Interviewer: The target is TsaE, the tRNA threonylcarbamoyladenosine biosynthesis protein from Nocardiaceae.

Target sequence: MTDHRMLTTVDDTEALGRELAGQLQAGDLVILDGPLGAGKTALTRGIAAGLGVEGRVSSPTFIIARQHRAGAHPGAVALVHVDAYRLGGDLDELDALDLDTDLDHAVVVVEWGLGVVEHLADRHLRVQLRREPESDVRTAEWEWIAAN

Starting minibinder: SEVEAAREIREALEESLAIIEEEAALGNAKEAAFSWRAFLRSLEEKLPALVGRVRELMERAGVTRENADPEKLIEIMQEIEREVQ

Computed backbone of the complex, before any changes:
């Protein structure tokens, strides 16, 4: 089942992320797909807030993975945030991250992970973000996908 | 300009180092993952004429893929900035 949402502002994107976090638990893989500027990092900030993680979520140029510990709240869940944009599909550098170990205790969110990280889990939440032509409006579609 | 591009790369390295140090101070078992390849791609895109010089300085400093050290890369980019001014 594919769900849809129109995202008029960055706050809407972050609010969707908080909503999606309600479907997530440690062991879940989230793959964010979409062009530059479609809101992948803003969505990740929303997910992190909904999971109750510590620290700020950002995507600095030369960092490809960061751990965010679960905060003090009951039920908080840790997050590992990966941004694979500048790797150009370098599977060795991704393998060195050891993300399947991170899944034992965290939600793992991978920006630019489509076609690259699906093998890490038996299922994943795929989120596709799009920019509308001639508009600042974004759209999101998301679906749980079972791996083969 | 080359000096502006070198400064931009150095500043991005400084941002990345600050995040790595922040993560280490929080006691994370796994520090934020610095990407050697992302650095080299940025260098090739923004300073193609200086890639050879940067690689020479990296060799002298003992910087390799396995021991990529953002602090040493920052120093190298500072030297590049001085050389191209």
């Amino acid at each position: 089942m594919t769900d849809h949402r129109m995202l008029t502002t960055v706050d809407d994107t972050e609010a969707l992320g908080r909503e999606l976090a309600g479907q997530l638990q440690a062991g879940d893989l989230v793959i964010l797909d979409g062009p530059l500027g479609a809101g992948k990092t803003a969505l990740t900030r929303g997910i992190a807030a909904g999971l109750g993680v510590e620290g700020r979520v950002s995507s600095p140029t030369f960092i490809i993975a960061r751990q965010h510990r679960a905060g003090a709240h009951p039920g908080a869940v840790a997050l590992v945030h990966v941004d694979a944009y500048r790797l150009g599909g370098d599977l060795d550098e991704l393998d060195a991250l050891d993300l399947d170990t991170d899944l034992d205790h965290a939600v793992v969110v991978v920006e630019w992970g489509l076609g690259v990280v699906e093998h890490l889990a038996d299922r994943h939440l795929r989120v596709q973000l799009r920019r509308e032509p001639e508009s600042d409006v974004r759209t999101a579609e998301w679906e749980w996908i079972a791996a083969n | 300009s080359e000096v502006e591009a070198a400064r931009e790369i150095r500043e991005a390295l400084e941002e990345s180092l600050a995040i790595i140090e922040e993560e280490a101070a929080l006691g994370n078992a796994k520090e934020a993952a610095f990407s050697w390849r992302a650095f080299l791609r940025s260098l090739e895109e923004k300073l193609p004429a200086l890639v050879g010089r940067v690689r020479e300085l990296m060799e002298r400093a003992g910087v390799t893929r396995e021991n990529a050290d953002p602090e040493k890369l920052i120093e190298i980019m500072q030297e590049i900035e001085r050389e191209v001014q």

Designer: Every structure and binding outcome here is computed rather than measured.

Interviewer: The first candidate changes binder Leu13 to Glu and Arg41 to Lys. Leu13 rests against target Phe62, and Arg41 hydrogen-bonds to target Arg86's backbone. What happens?

Designer: Predicted binding is greatly reduced, with no reliable placement on the target. Putting a charge against an aromatic ring may be costly, though either edit could be responsible. The starting design remains the template.

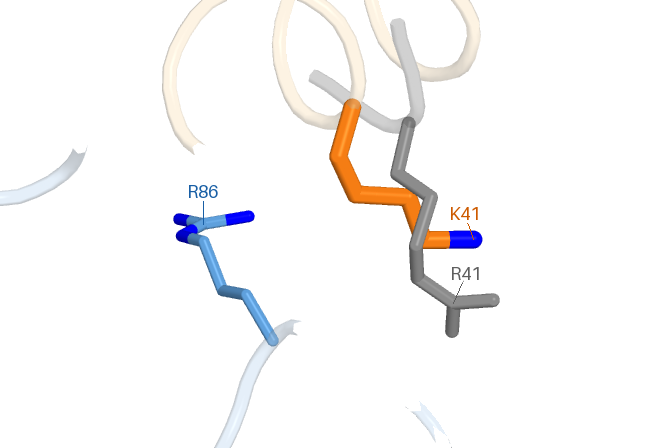
Arg41 to Lys near target Arg86, overlaid on the earlier pose, with the old side chain gray, the new one orange and target residues blue. Here and below, any dashes link polar atoms that lie close in one sampled model; some don't hold up in repeat predictions, and the text doesn't count them.

Interviewer: What about Ser42 to Val? This second-helix serine lies against target Phe62.

Designer: It is a better predicted binder and becomes the template. Val42 touches both Phe62 and Arg86 of the target, although binder Ile9 slips from Phe62. Valine's methyl groups probably suit this nonpolar surface better than a hydroxyl.

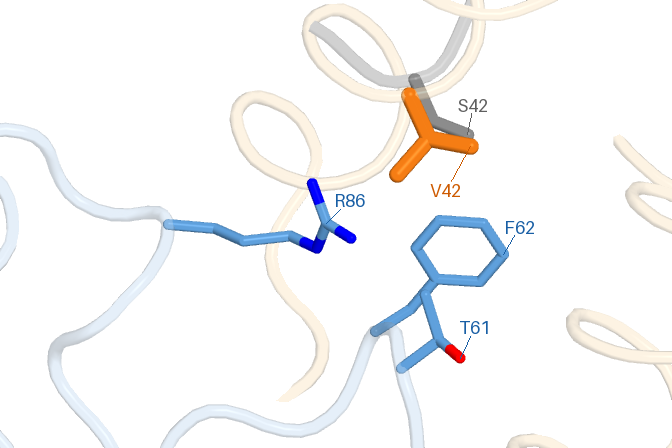
Ser42 to Val beside target Thr61, Phe62 and Arg86.

Interviewer: Next come Ala38 to Val, Val42 to Asp and Glu45 to Gln. The first two contact target Phe62 and Arg86, while Glu45 forms a salt bridge with Arg86.

Designer: The combination is computed to be strongly unfavorable, leaving no trustworthy pose. Crowding at 38, charge beside the ring and removal of the salt bridge are all plausible causes.

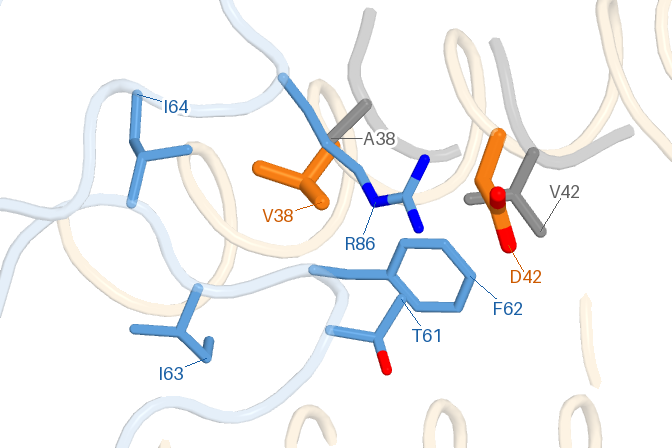
Ala38 to Val and Val42 to Asp, overlaid on the earlier pose near target Phe62 and Arg86.

Interviewer: And Ser16 to Asp with Glu23 to Gln, in the first helix? Ser16 touches target Ile63, and Glu23 pairs with target Arg66.

Designer: Predicted binding is improved, and both edits enter the template. Asp16 nestles against target Pro60, Phe62 and Ile63, hydrogen-bonding to the backbone of Thr61, Phe62 and Ile63. Gln23 trades the salt bridge for a bond to target Gln67's backbone. A carboxylate can accept several backbone NH bonds at once, so Asp16 may anchor this loop, though its effect isn't isolated.

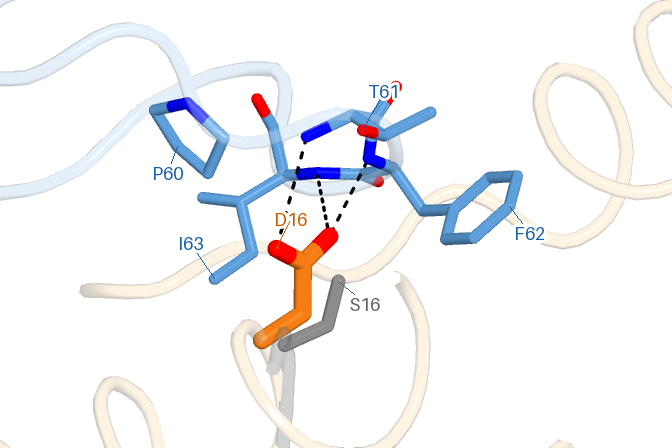
Ser16 to Asp beside target Pro60, Thr61, Phe62 and Ile63.

Interviewer: Now Ala12 to Ser, Arg37 to Ser and Ile80 to Val. Ala12 meets target Thr61 and Phe62, Arg37 forms salt bridges with target Asp90 and Glu93, and Ile80 has no steady contact.

Designer: This is a better predicted binder, so all three carry forward. Ser12 keeps the same neighbors, and Val80 stays off the interface. Ser37 hydrogen-bonds to both acids, and the backbone of binder Trp36 and Ser37 bonds to Glu93. Binder Lys30 also gains target Gln67 and Val80. The smaller serine may let Glu93 approach the start of the helix, but the credit can't be divided.

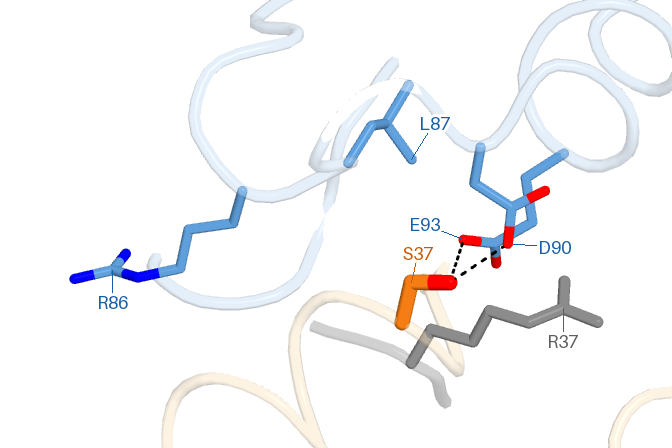
Arg37 to Ser near target Asp90 and Glu93.

Interviewer: What of Ala33 to Ser with Lys46 to Arg? Ala33, in the binder's loop, pairs backbones with target Ile64 and Ala65 and touches Ala65. Lys46 has no steady partner.

Designer: Predicted binding is reduced. Ser33 keeps those contacts and Arg46 adds none. Binder Asn28 loses its bond to target Gln67, and Lys30 leaves target Val80, suggesting a shifted loop.

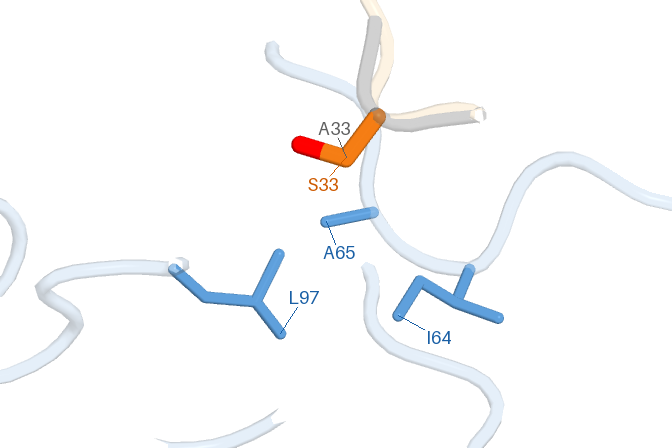
Ala33 to Ser near target Ile64, Ala65 and Leu97.

Interviewer: Suppose Ala33 to Ser comes with Leu26 to Tyr. Leu26 ends the first helix, its backbone bonding to target Arg69.

Designer: That gives a poorer predicted binder. Ser33 stays paired, but Tyr26 has no lasting contact. Binder Asn28 and Lys30 lose their bonds to target Gln67 while Glu31 gains one, and Asp16 loses its bond to target Ile63. The loop seems to settle differently.

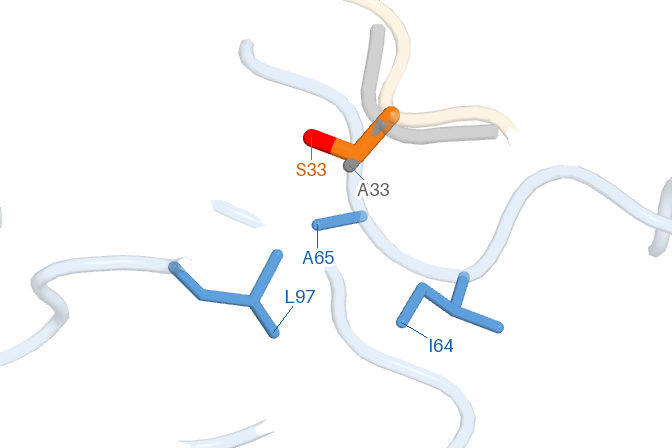
Ala33 to Ser beside target Ile64, Ala65 and Leu97.

Interviewer: How about Ser37 to Thr and Val42 to Ala? Ser37 bonds to target Asp90 and Glu93, and Val42 contacts target Phe62 and Arg86.

Designer: Predicted binding is sharply reduced. Thr37 keeps only Asp90, and Ala42 only Phe62. Threonine's branch might obstruct Glu93, while alanine probably lacks the reach for Arg86. Either could matter.

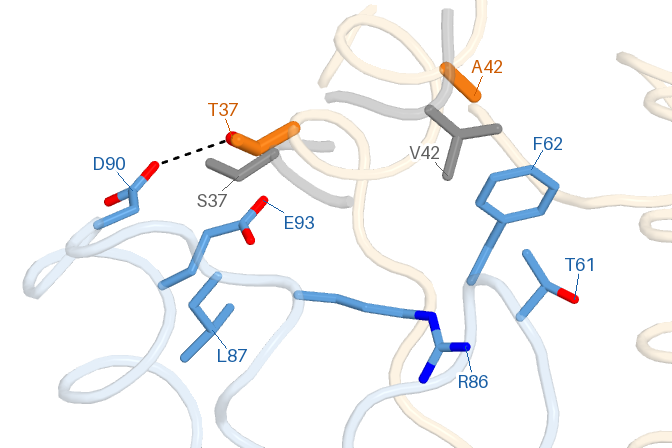
Ser37 to Thr and Val42 to Ala near target Phe62, Arg86, Asp90 and Glu93.

Interviewer: And Leu26 to Tyr, at the contact with target Arg69, together with Lys46 to Arg, off the interface?

Designer: The pair is computed to be unfavorable. Tyr26 keeps the backbone bond and lies against Arg69, and binder Gln23 bonds to target Arg66 and Gln67. However, Asn28 and Lys30 release Gln67, which may outweigh those gains.

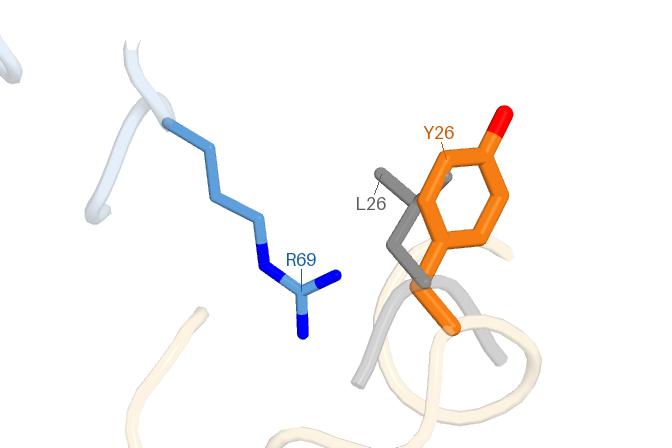
Leu26 to Tyr beside target Arg69.

Interviewer: What does Ala33 to Ser do alone, where the loop pairs with target Ile64 and Ala65?

Designer: It makes a much poorer predicted binder. Ser33 only grazes the target, the pairing disappears, and bonds to target Ile63 and Gln67 go too. A hydroxyl may fit badly in this snug, nonpolar spot. The pairing survives in the combinations, though, and their milder outcomes are unexplained.

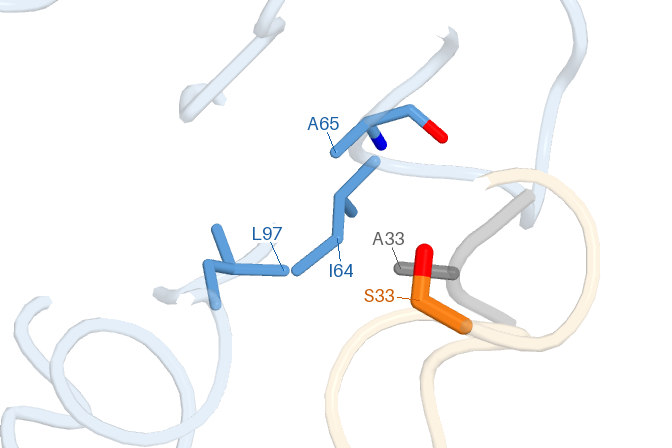
Ala33 to Ser with target Ile64, Ala65 and Leu97.

Interviewer: Then take Ala33 to Ser with Glu11 to Arg, a first-helix position with no steady contact.

Designer: Predicted binding is reduced. Arg11 finds no partner. Ser33 keeps the backbone pairing but no longer sits snugly against target Ala65, again suggesting that alanine fits better.

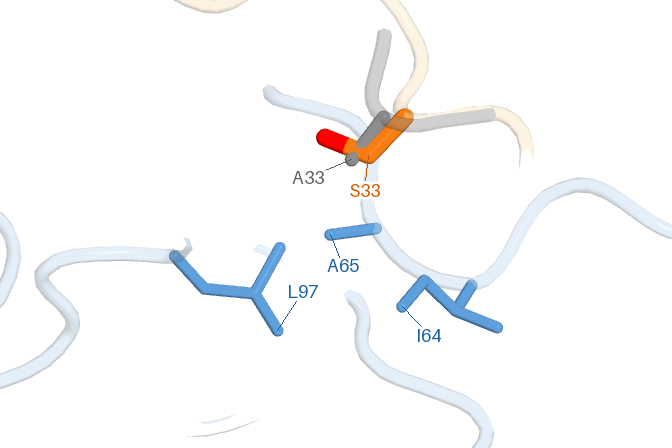
Ala33 to Ser next to target Ile64, Ala65 and Leu97.

Interviewer: And Leu26 to Tyr by itself, where the backbone meets target Arg69?

Designer: It is computed to be unfavorable. The bond holds and the tyrosine touches Arg69, but binder Asn28 loses target Gln67 and Lys30 loses target Val80. Asn28 loses that bond in every Tyr26 candidate, so the ring may disturb the adjoining loop.

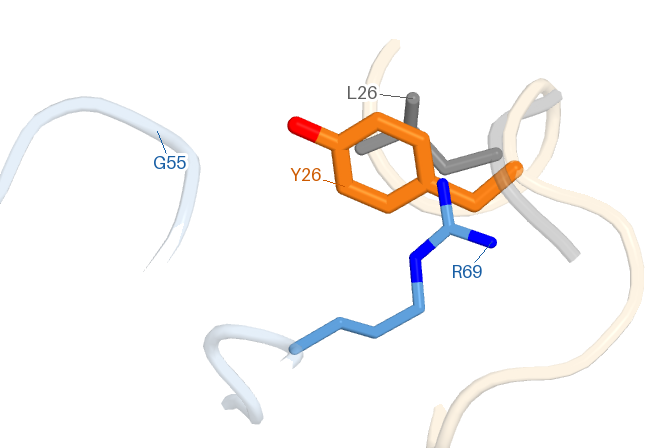
Leu26 to Tyr near target Gly55 and Arg69.

Interviewer: Consider Asp16 to Ile, Ala29 to Tyr and Phe34 to Val. Asp16 bonds to the target's Thr61–Ile63 backbone, Ala29 brushes target Gln67, and Phe34 contacts target Phe62.

Designer: Predicted binding is greatly reduced, and no dependable complex emerges. Isoleucine cannot make aspartate's hydrogen bonds, and valine offers less surface to Phe62, but the three effects can't be separated.

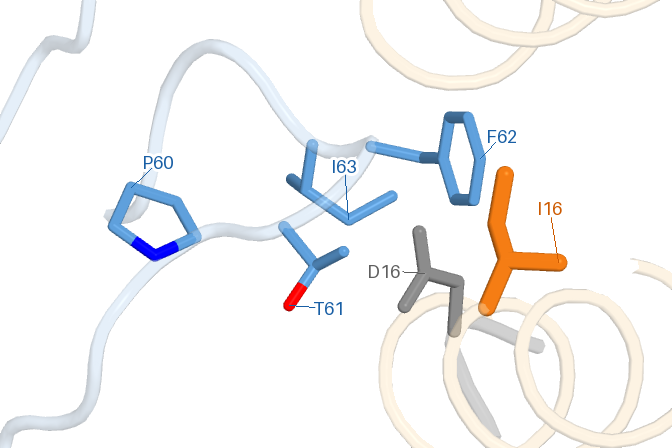
Asp16 to Ile, overlaid on the earlier pose beside target Pro60 through Ile63.

Interviewer: What about Lys46 to Arg alone, given that this second-helix lysine has no steady target contact?

Designer: The result is a poorer predicted binder. Arg46 makes no contact either. Binder Asn28 and Lys30 let go of target Gln67, while Glu31 pairs with it. The contacts don't explain this distant effect.

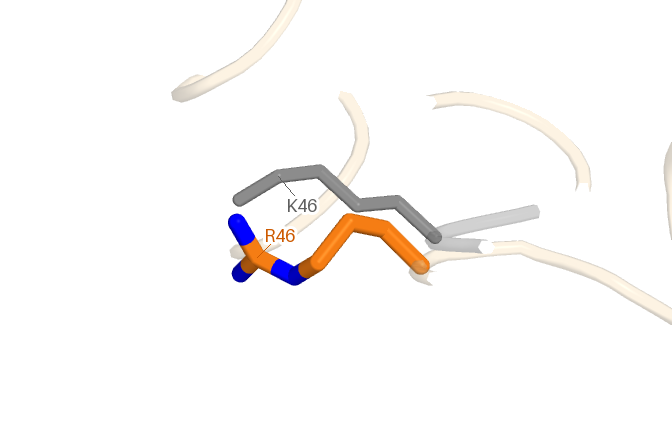
Lys46 to Arg, with no target residue close enough to draw.

Interviewer: Next are Ser12 to Phe, Ile19 to Met and Ala29 to Glu. On the target, Ser12 touches Thr61 and Phe62, Ile19 meets Pro60, Ile63 and Arg66, and Ala29 skims Gln67.

Designer: Together they are computed to be strongly unfavorable. Phe12 keeps its neighbors, Met19 loses Arg66, and Glu29 has no partner. Binder Lys30 also loses target Gln67 and Val80. Extra bulk along the helix may shift the binder, though no single edit can be blamed.

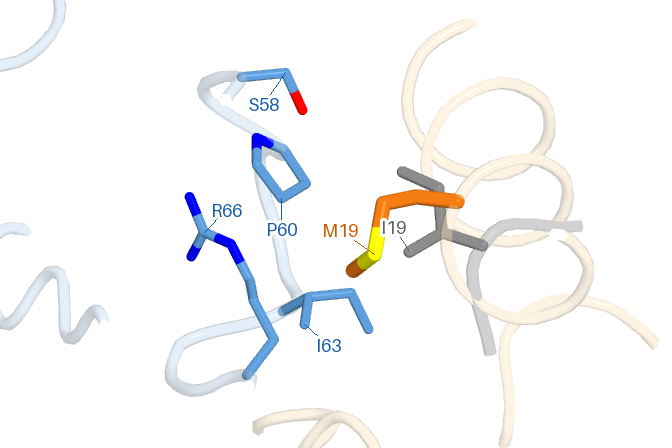
Ile19 to Met near target Ser58, Pro60, Ile63 and Arg66.

Interviewer: And Leu13 to Ile with Asn28 to Thr? Leu13 contacts target Phe62, while Asn28 bonds to target Gln67's backbone and rests on Arg69.

Designer: Predicted binding is reduced. Ile13 still meets Phe62 and Thr28 still meets Arg69, but the Gln67 bond is gone, as is binder Asp16's bond to target Ile63. Threonine may be too short to replace the amide.

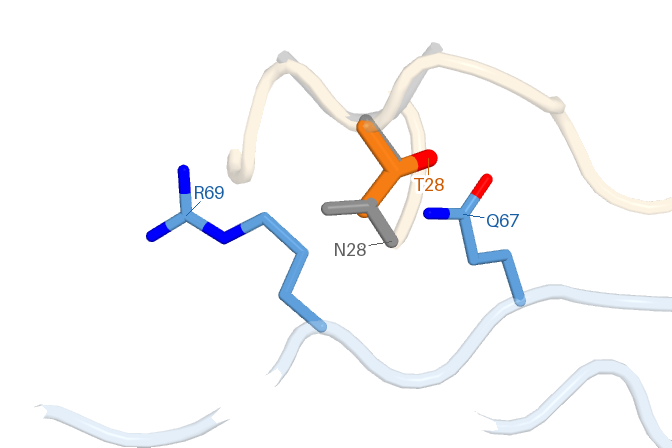
Asn28 to Thr beside target Gln67 and Arg69.

Interviewer: What happens with Asp16 to Gln, at the target's Thr61–Ile63 backbone, plus Ala29 to Val, at the fringe of target Gln67?

Designer: It is a far poorer predicted binder, with no convincing pose. Glutamine is longer and neutral, so it probably can't reproduce the carboxylate's bonds. Val29 may contribute too.

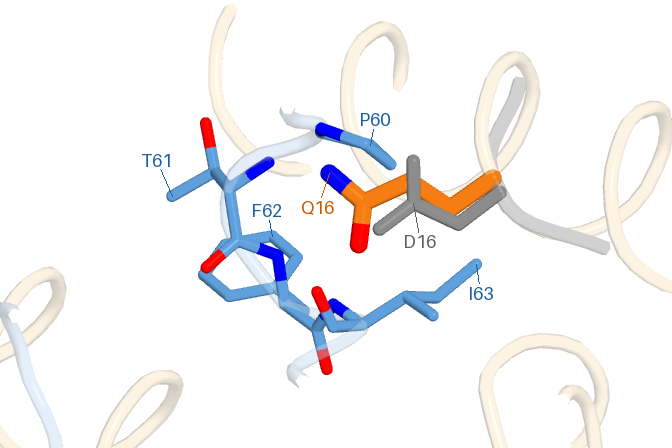
Asp16 to Gln, overlaid on the earlier pose near target Pro60 through Ile63.

Interviewer: And Asp16 to Phe at that same site, with Ile9 to Gln? Ile9 only just reaches target Phe62.

Designer: Predicted binding is drastically reduced, again without a credible placement. A bulky ring can't replace those hydrogen bonds. Every candidate that replaces Asp16 loses its pose, which implicates that position, although each carries other edits.

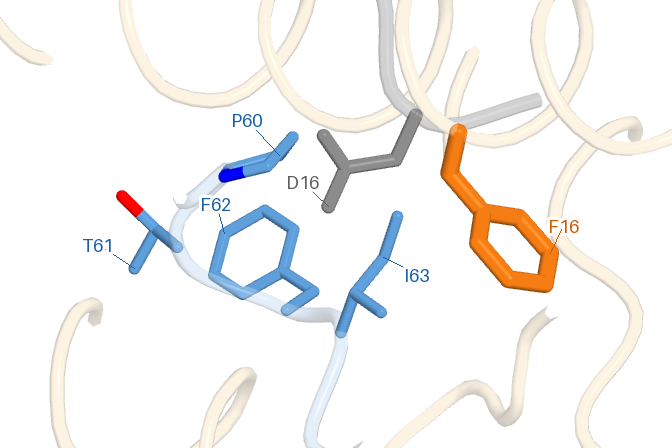
Asp16 to Phe, overlaid on the earlier pose against target Pro60 through Ile63.

Interviewer: How do Ile20 to Val and Asn28 to Ser fare? Ile20 touches target Ile63, and Asn28 engages target Gln67 and Arg69.

Designer: They are computed to be unfavorable. Val20 retains Ile63, but Ser28 loses the Gln67 bond and scarcely reaches Arg69. Like threonine, serine may be too short.

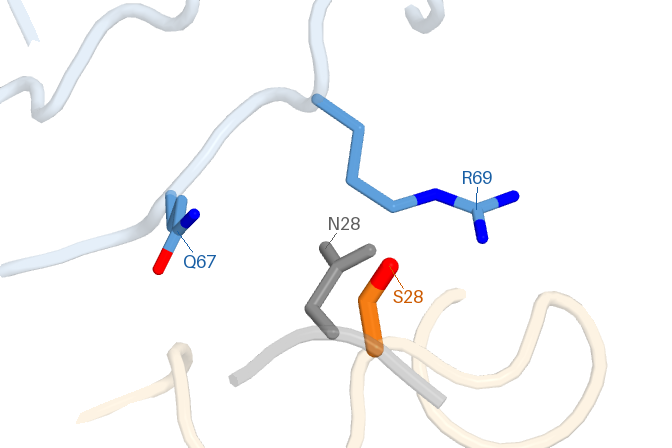
Asn28 to Ser near target Gln67 and Arg69.

Interviewer: Which design is best overall?

Designer: The template carrying Ala12 to Ser, Ser16 to Asp, Glu23 to Gln, Arg37 to Ser, Ser42 to Val and Ile80 to Val. It is a far better predicted binder than the start, with a confidently modelled interface.

Its sequence: SEVEAAREIRESLEEDLAIIEEQAALGNAKEAAFSWSAFLRVLEEKLPALVGRVRELMERAGVTRENADPEKLIEIMQEVEREVQ

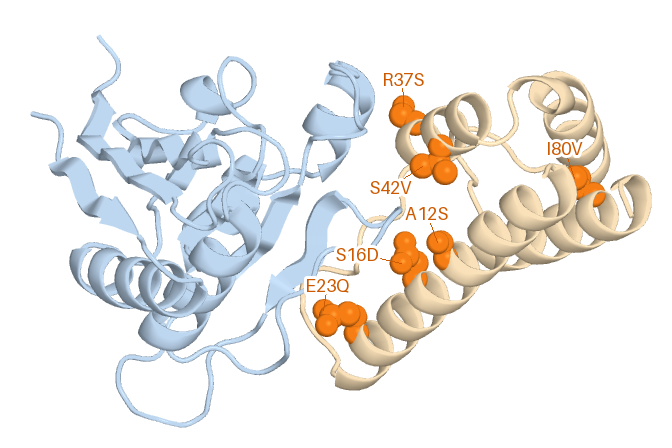
The final complex, with the target pale blue, the binder pale orange and side chains differing from the start as orange spheres.

Interviewer: So what does this target want from a binder?

Designer: The predictions favor nonpolar side chains around target Phe62, from binder Leu13, Phe34, Ala38, Phe39 and Val42, with Ile19 and Ile20 covering target Ile63. They favor a short carboxylate at binder 16 for the Thr61–Ile63 backbone, and serine at 37 for target Asp90 and Glu93.

In the binder's loop, they favor Ala33 and Ser35 pairing with the target's backbone, Asn28 reaching target Gln67, and a positive Lys30 meeting target Asp102.

They disfavor serine at 33, tyrosine at 26 and arginine at 46. On evidence from combined edits only, they also disfavor replacing Asp16, shortening Asn28 or putting acids at 13 and 42 beside target Phe62.